Client: My target is an ANTAR domain-containing protein from an unclassified Mycobacterium, possibly just one domain of it: MDGDARMLDRAEGVLIALRRCTIEAAFGEIVAASKRHRIPTLRIASALVALVQGAPPDDDATAAARYEWGTLLESLPVSSERVTPS

The starting nanobody, numbered sequentially along its chain, is: QVQLVESGGGLVQAGGSLRLSCAASGRTSSIVIMGWFRQAPGKERESVAAIRWSTGITHYADSVKGRFTISRDNSKNTVYLQMNSLKPEDTAVYYCAAETPDSTGPGDGYDYWGQGTQVTVSS

Predicted complex (target, then binder):
Amino acid sequence: MDGDARMLDRAEGVLIALRRCTIEAAFGEIVAASKRHRIPTLRIASALVALVQGAPPDDDATAAARYEWGTLLESLPVSSERVTPS
Amino acid sequence: QVQLVESGGGLVQAGGSLRLSCAASGRTSSIVIMGWFRQAPGKERESVAAIRWSTGITHYADSVKGRFTISRDNSKNTVYLQMNSLKPEDTAVYYCAAETPDSTGPGDGYDYWGQGTQVTVSS
């Protein structure tokens, strides 16, 4: 099973790619989102990764991730393999 | 379980410096993020700085950026907050906190908190 440190790394990588920012800025953005929504940093990072894959669970962390990053993600291409919604 | 103990608080004049320490014990291998928070009387607790335990990547609140530095010493399971150019508005109880994979509560995403250490900056 992936460790929570790896999920945070994945979320930071997503933001680096989409915003062309530093890893410090990506970490800070995830931490700031965590504080705005009062959701653990690791949970909101996992929600971002799940949201990008298109099959997020229906929970508070996913709602927070949609609030923070939903518009950023709307214009991205989808691969020929569909990600099944949960 | 993780236990956190802060030290290094005290009284200091404006423009001075102070270094806080936070020693972690117990299941420290489960720590992913360490952070410093502060709470002034009558105010909500606010984040000051955070550090990723394994990588050392840091984040700071805008109000302290350039004046405070969070760092770690992996060999001692200790996190530091170096506070320079202190201002009276930095007066607060400072708390060390840790996030682990099992963090679930509304404690700003952190499961474990120290007892706090008072920092008082006189004008």

How does it sit?

Consultant: Every structure and binding outcome here is a prediction from a modelled interface, not a measurement. The nanobody covers a largely helical surface. Its Ile33, Ala50, Arg52, Ile57 and His59 gather around target Phe27, and Arg52 forms salt bridges with target Asp9 and Glu12. In CDR3, Glu99 hydrogen-bonds to target Thr41 and Leu42, while framework Glu44 pairs with target Arg38.

Client: Binder His59 rests against target Phe27, Gly28 and Val31, and Gly105 grazes Arg38 and Pro40. Judge His59 to Ile with Gly105 to Ala: does predicted binding drop?

Consultant: No, it holds steady. Ile59 keeps those neighbours and adds Glu24, while Ala105 has no stable contact. Binder Ser47 and Ala50 lose some packing, so gains and losses may cancel.

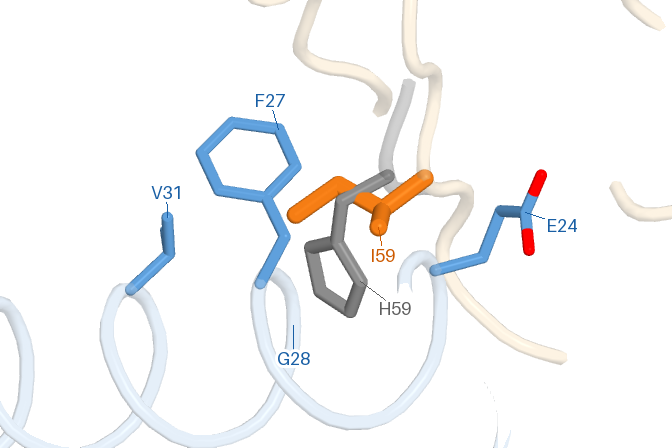
His59 to Ile beside target Glu24, Phe27, Gly28 and Val31, with the old side chain gray, the new one orange and target residues blue. Dashes in these pictures mark polar contacts in a single prediction; only those that persist from model to model count as bonds in the text.

Client: Binder Asp108 brushes target Ser34 and Arg38. Would Asp108 to Tyr tighten or loosen the modelled grip?

Consultant: Neither, likely. The tyrosine finds no lasting partner in this design, and the aspartate probably has little to lose.

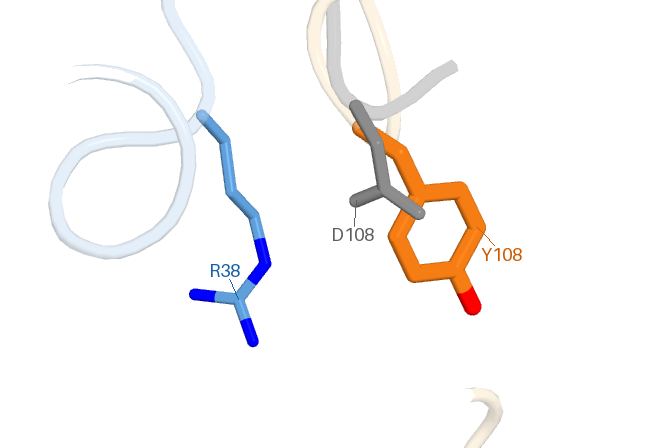
Asp108 to Tyr near target Arg38.

Client: Binder Ile51 and Thr58 skim target Phe27, and Thr58 also skims Glu24. My colleague expects Ile51 to Leu with Thr58 to Leu to bind more poorly than the incumbent. Is that so?

Consultant: No, predicted binding is comparable. Both leucines remain at the fringe, apparently too peripheral for their greasy side chains to add much.

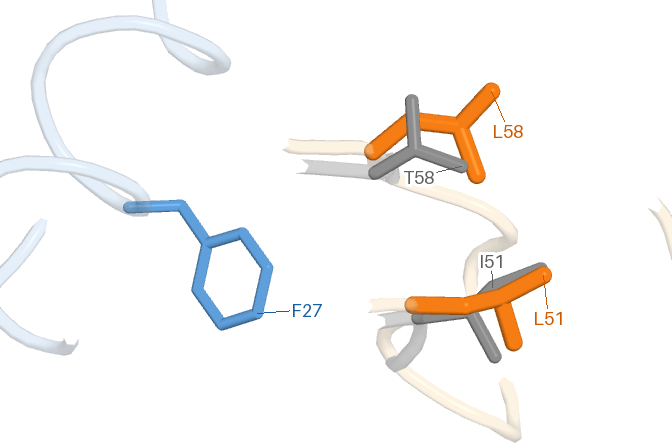
Thr58 to Leu and Ile51 to Leu near target Phe27.

Client: Take Ile51 to Thr, again by target Phe27, with Thr104 to Gln, where the binder just reaches Pro40. Does computed binding fall?

Consultant: No, it stays level. Both contacts remain faint, suggesting these positions tolerate changes in size or polarity.

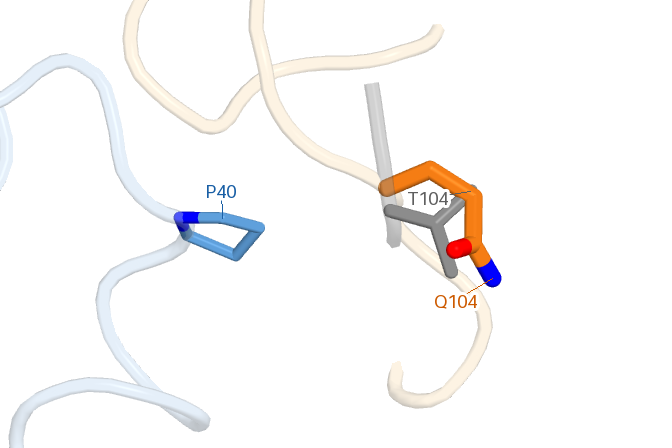
Thr104 to Gln near target Pro40.

Client: Binder Ile33 nestles against target Leu8, Phe27 and Thr41. Would Ile33 to Leu strengthen or weaken the hold?

Consultant: Neither, by prediction. Leu33 retains only Thr41, so a similarly sized hydrophobic residue seems adequate even with less packing. The starting design remains the incumbent.

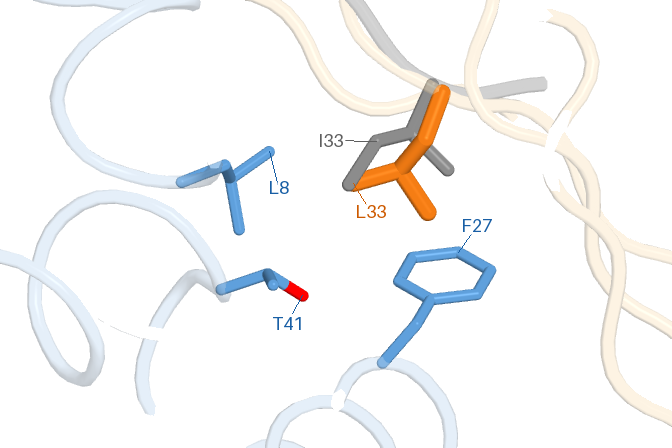
Ile33 to Leu among target Leu8, Phe27 and Thr41.

Client: Binder Glu99 lies against target Pro40 and Thr41, hydrogen-bonding to Thr41 and to the backbone of both Thr41 and Leu42. My colleague suspects Glu99 to Asp binds more poorly. Your opinion?

Consultant: The prediction agrees with your colleague, and no reliable bound arrangement emerges. Aspartate keeps the charge but is one carbon shorter, so it probably cannot reach that backbone.

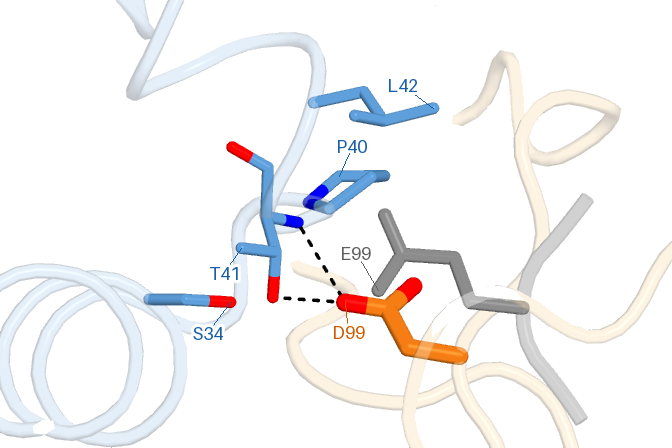
Glu99 to Asp with target Ser34, Pro40, Thr41 and Leu42.

Client: Judge Ile33 to Thr, at that Leu8, Phe27 and Thr41 patch, plus Ser103 to Arg, where the binder leans on target Pro40. Does predicted binding drop?

Consultant: Yes, it drops, and the nanobody's placement becomes uncertain. Threonine may be too small and polar for the patch, or arginine too bulky beside Pro40. I cannot separate the two.

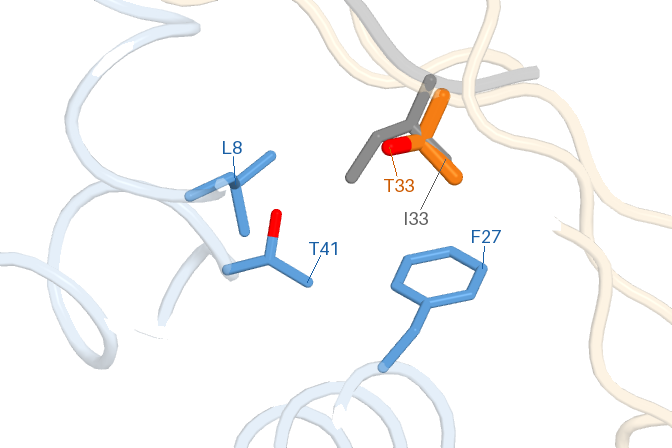
Ile33 to Thr with target Leu8, Phe27 and Thr41.

Client: Would Glu99 to Lys, replacing the binder's link to target Pro40, Thr41 and Leu42, tighten or loosen the grip?

Consultant: Loosen it greatly, the prediction says, leaving no convincing complex. Backbone NH groups need a hydrogen-bond acceptor, and lysine offers a positively charged donor, which plausibly explains the loss.

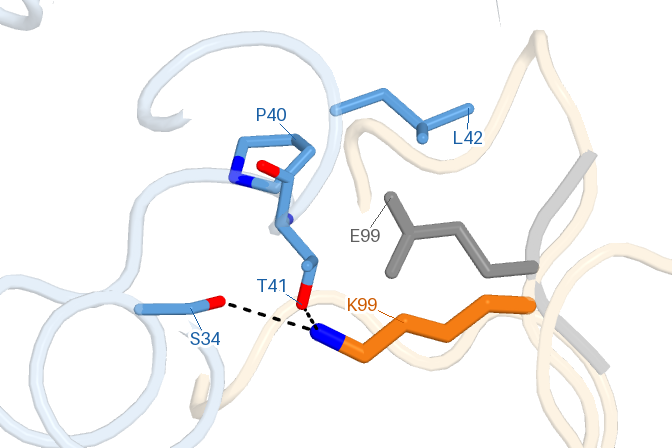
Glu99 to Lys with target Ser34, Pro40, Thr41 and Leu42.

Client: Besides its salt bridges, binder Arg52 contacts target Leu8 and Phe27 and bonds to the Ala5 backbone. My colleague thinks Arg52 to Tyr, with Ile33 to Leu next to it, binds more poorly. True?

Consultant: Yes, predicted binding is far weaker, with no trustworthy binding position. Leu33 alone is tolerated, so suspicion falls on tyrosine, which cannot pair charges with Asp9 and Glu12. The combination could also matter.

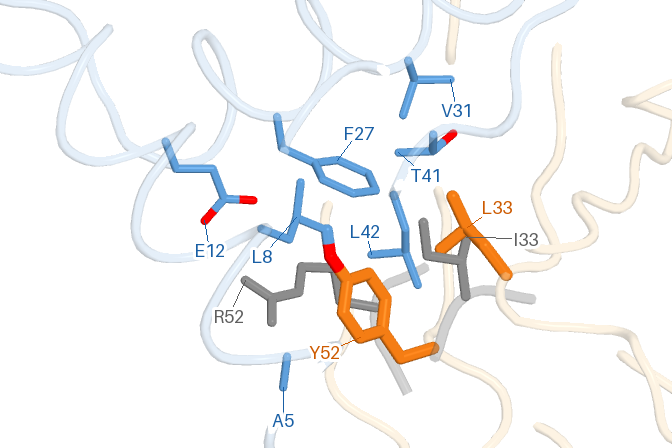
Arg52 to Tyr and Ile33 to Leu with target Ala5, Leu8, Glu12, Phe27, Val31, Thr41 and Leu42.

Client: Binder Ile57 sits on target Ile23, Glu24 and Phe27. Judge Ile57 to Phe with Ile33 to Arg, also beside Phe27: does expected binding drop?

Consultant: Yes, steeply, and the model cannot place the nanobody with confidence. Arg33 would push a charge into a mostly hydrophobic patch, and Phe57 might crowd its neighbours. Either could be responsible.

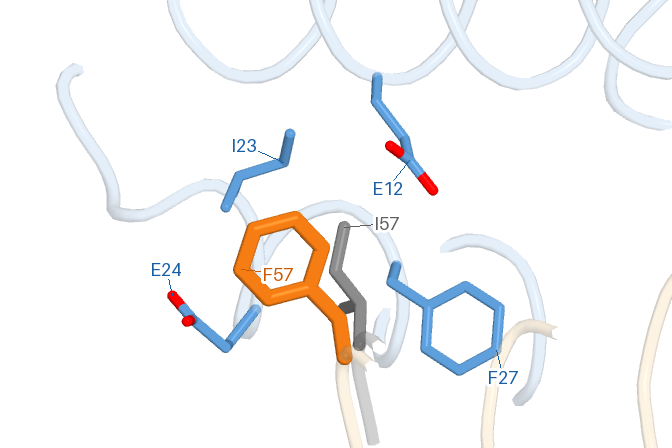
Ile57 to Phe with target Glu12, Ile23, Glu24 and Phe27.

Client: Would Ile57 to His, on the same Ile23, Glu24 and Phe27 surface, tighten or loosen the grip?

Consultant: Tighten it considerably, by prediction, making this the incumbent. His57 keeps the same partners, but binder Thr58 now hydrogen-bonds to target Glu24, including through backbone, and Asp108 forms a salt bridge with Arg38. Binder Ile33 loses Leu8, while Ala50 and His59 ease off Phe27. I infer that the flat, polar ring suits this partly acidic surface and lets the nanobody settle differently.

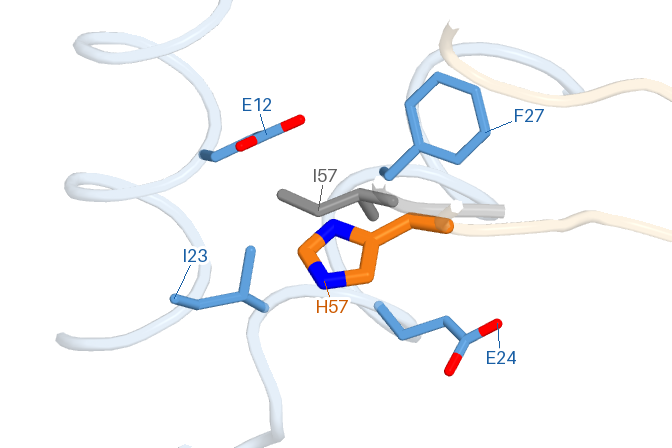
Ile57 to His with target Glu12, Ile23, Glu24 and Phe27.

Client: Binder Arg52 still meets target Leu8, Asp9, Glu12 and Phe27, and Tyr110 rests on Lys35. Is my colleague right that Arg52 to Tyr with Tyr110 to Ser binds more poorly than the incumbent?

Consultant: Yes, it is predicted to be weaker. Tyr52 lies against Leu8, Glu12 and Phe27 and hydrogen-bonds to Asp9, but the salt bridges vanish. Ser110 has no steady partner, and binder Thr58 loses its backbone bond, although Ile33 regains Leu8. Lost charge pairing is a plausible cause, but this design changes both positions.

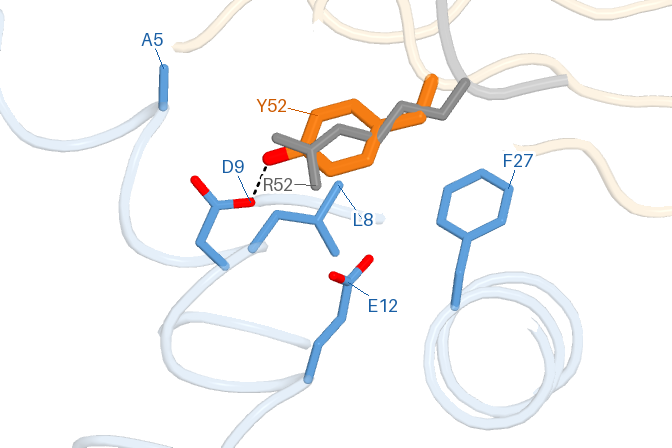
Arg52 to Tyr with target Ala5, Leu8, Asp9, Glu12 and Phe27.

Client: Binder Ala50 now only grazes target Phe27 and Val31. Judge Ala50 to Ile: does computed binding drop?

Consultant: Yes, it drops. Ile50 presses on Val31, but binder Tyr110 loses Lys35. The added bulk may nudge the partners out of alignment.

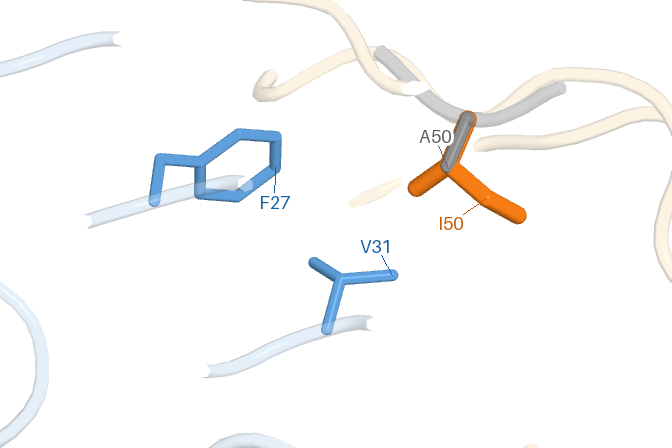
Ala50 to Ile with target Phe27 and Val31.

Client: Binder Val32 contacts target Leu42, and Asp108 pairs with Arg38. Would Val32 to Leu with Asp108 to Tyr tighten or loosen the grip?

Consultant: Tighten it, according to the model, so both join His57 in the incumbent. Leu32 only brushes Ala5, Leu8 and Leu42. Tyr108 gives up the salt bridge but lies against Arg38, hydrogen-bonds to it, and makes a backbone hydrogen bond with Lys35. Aromatic rings often suit arginine, yet Tyr108 makes no clear difference in the starting design. It may need the fit that comes with His57, or Leu32 may contribute.

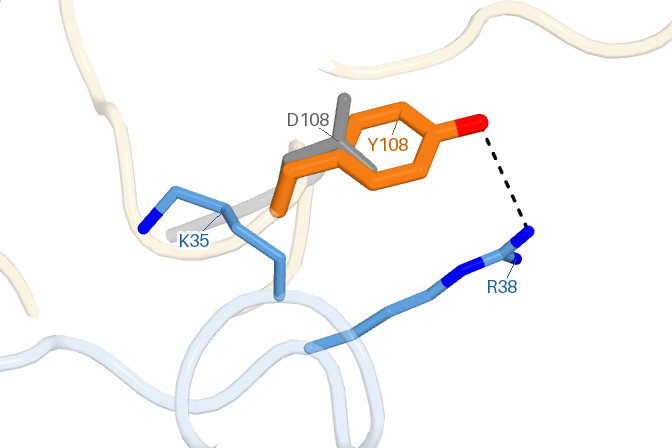
Asp108 to Tyr with target Lys35 and Arg38.

Client: Binder Glu99 retains its contacts with target Pro40, Thr41 and Leu42. My colleague expects Glu99 to Gln to weaken binding. Do you?

Consultant: Yes, that is the prediction. Gln99 keeps only a bond to the Thr41 backbone. Binder Tyr108 loses its hydrogen bonds, and framework Phe37 comes off Lys35. Glutamine has the length but lacks the carboxylate, so both reach and charge appear to matter.

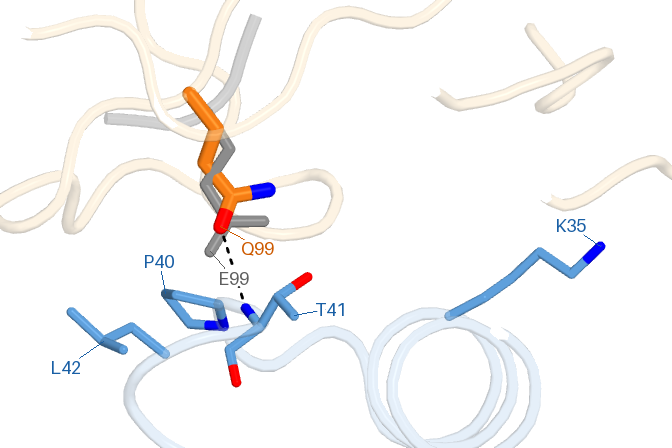
Glu99 to Gln with target Lys35, Pro40, Thr41 and Leu42.

Client: Judge Tyr110 to Ser alone, where the binder's ring lies on target Lys35. Does predicted binding drop?

Consultant: No, it holds about steady, so the incumbent stays. Ser110 scarcely reaches Lys35, and binder Glu99 loses its Pro40 and Leu42 contacts, which leaves the unchanged outcome unexplained. The tolerance does point toward Arg52 as the costly loss in the earlier pairing.

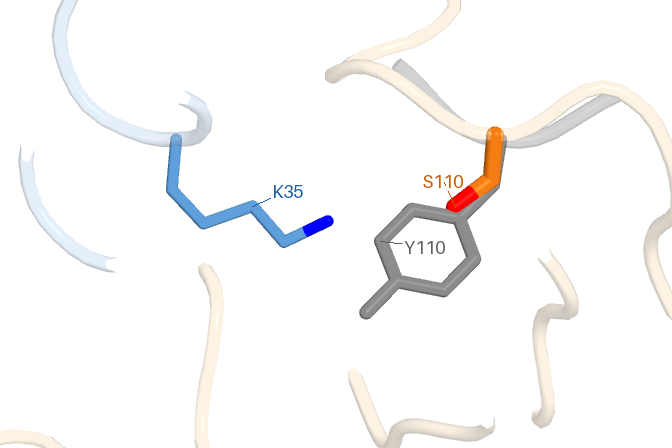
Tyr110 to Ser beside target Lys35.

Client: Which design is best overall?

Consultant: The one carrying Val32 to Leu, Ile57 to His and Asp108 to Tyr. It is predicted to bind far better than the start, with moderate confidence in its interface: QVQLVESGGGLVQAGGSLRLSCAASGRTSSILIMGWFRQAPGKERESVAAIRWSTGHTHYADSVKGRFTISRDNSKNTVYLQMNSLKPEDTAVYYCAAETPDSTGPGYGYDYWGQGTQVTVSS

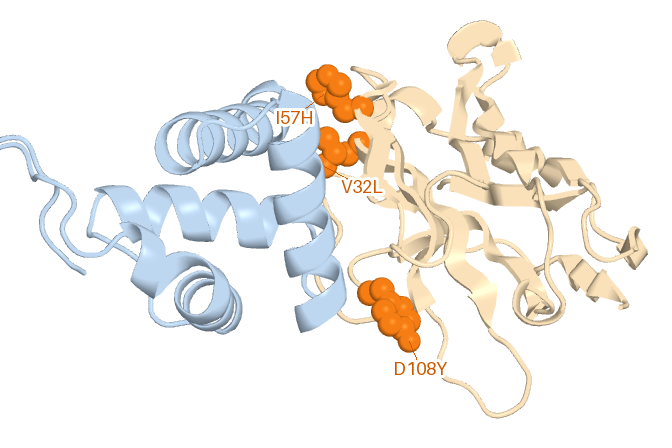
The final complex, with the target pale blue, the binder pale orange and side chains that differ from the start as orange spheres.

Client: What does this target want from a binder?

Consultant: The predictions favor glutamate at binder position 99, reaching the backbone of target Thr41 and Leu42, and arginine at 52, pairing with Asp9 and Glu12. Around target Phe27, they favor histidine at 57, with Thr58 bonding to Glu24, a medium hydrophobic residue at 33 and a small one at 50. Against target Lys35 and Arg38, they favor Tyr108 in company with Leu32 and His57. Binder positions 51, 104 and 110 look more forgiving.

They disfavor shortening, neutralizing or reversing the charge of Glu99, and enlarging Ala50 to isoleucine. Tyrosine at 52 and polar or charged residues at 33 also look unfavorable, though that evidence comes only from paired substitutions.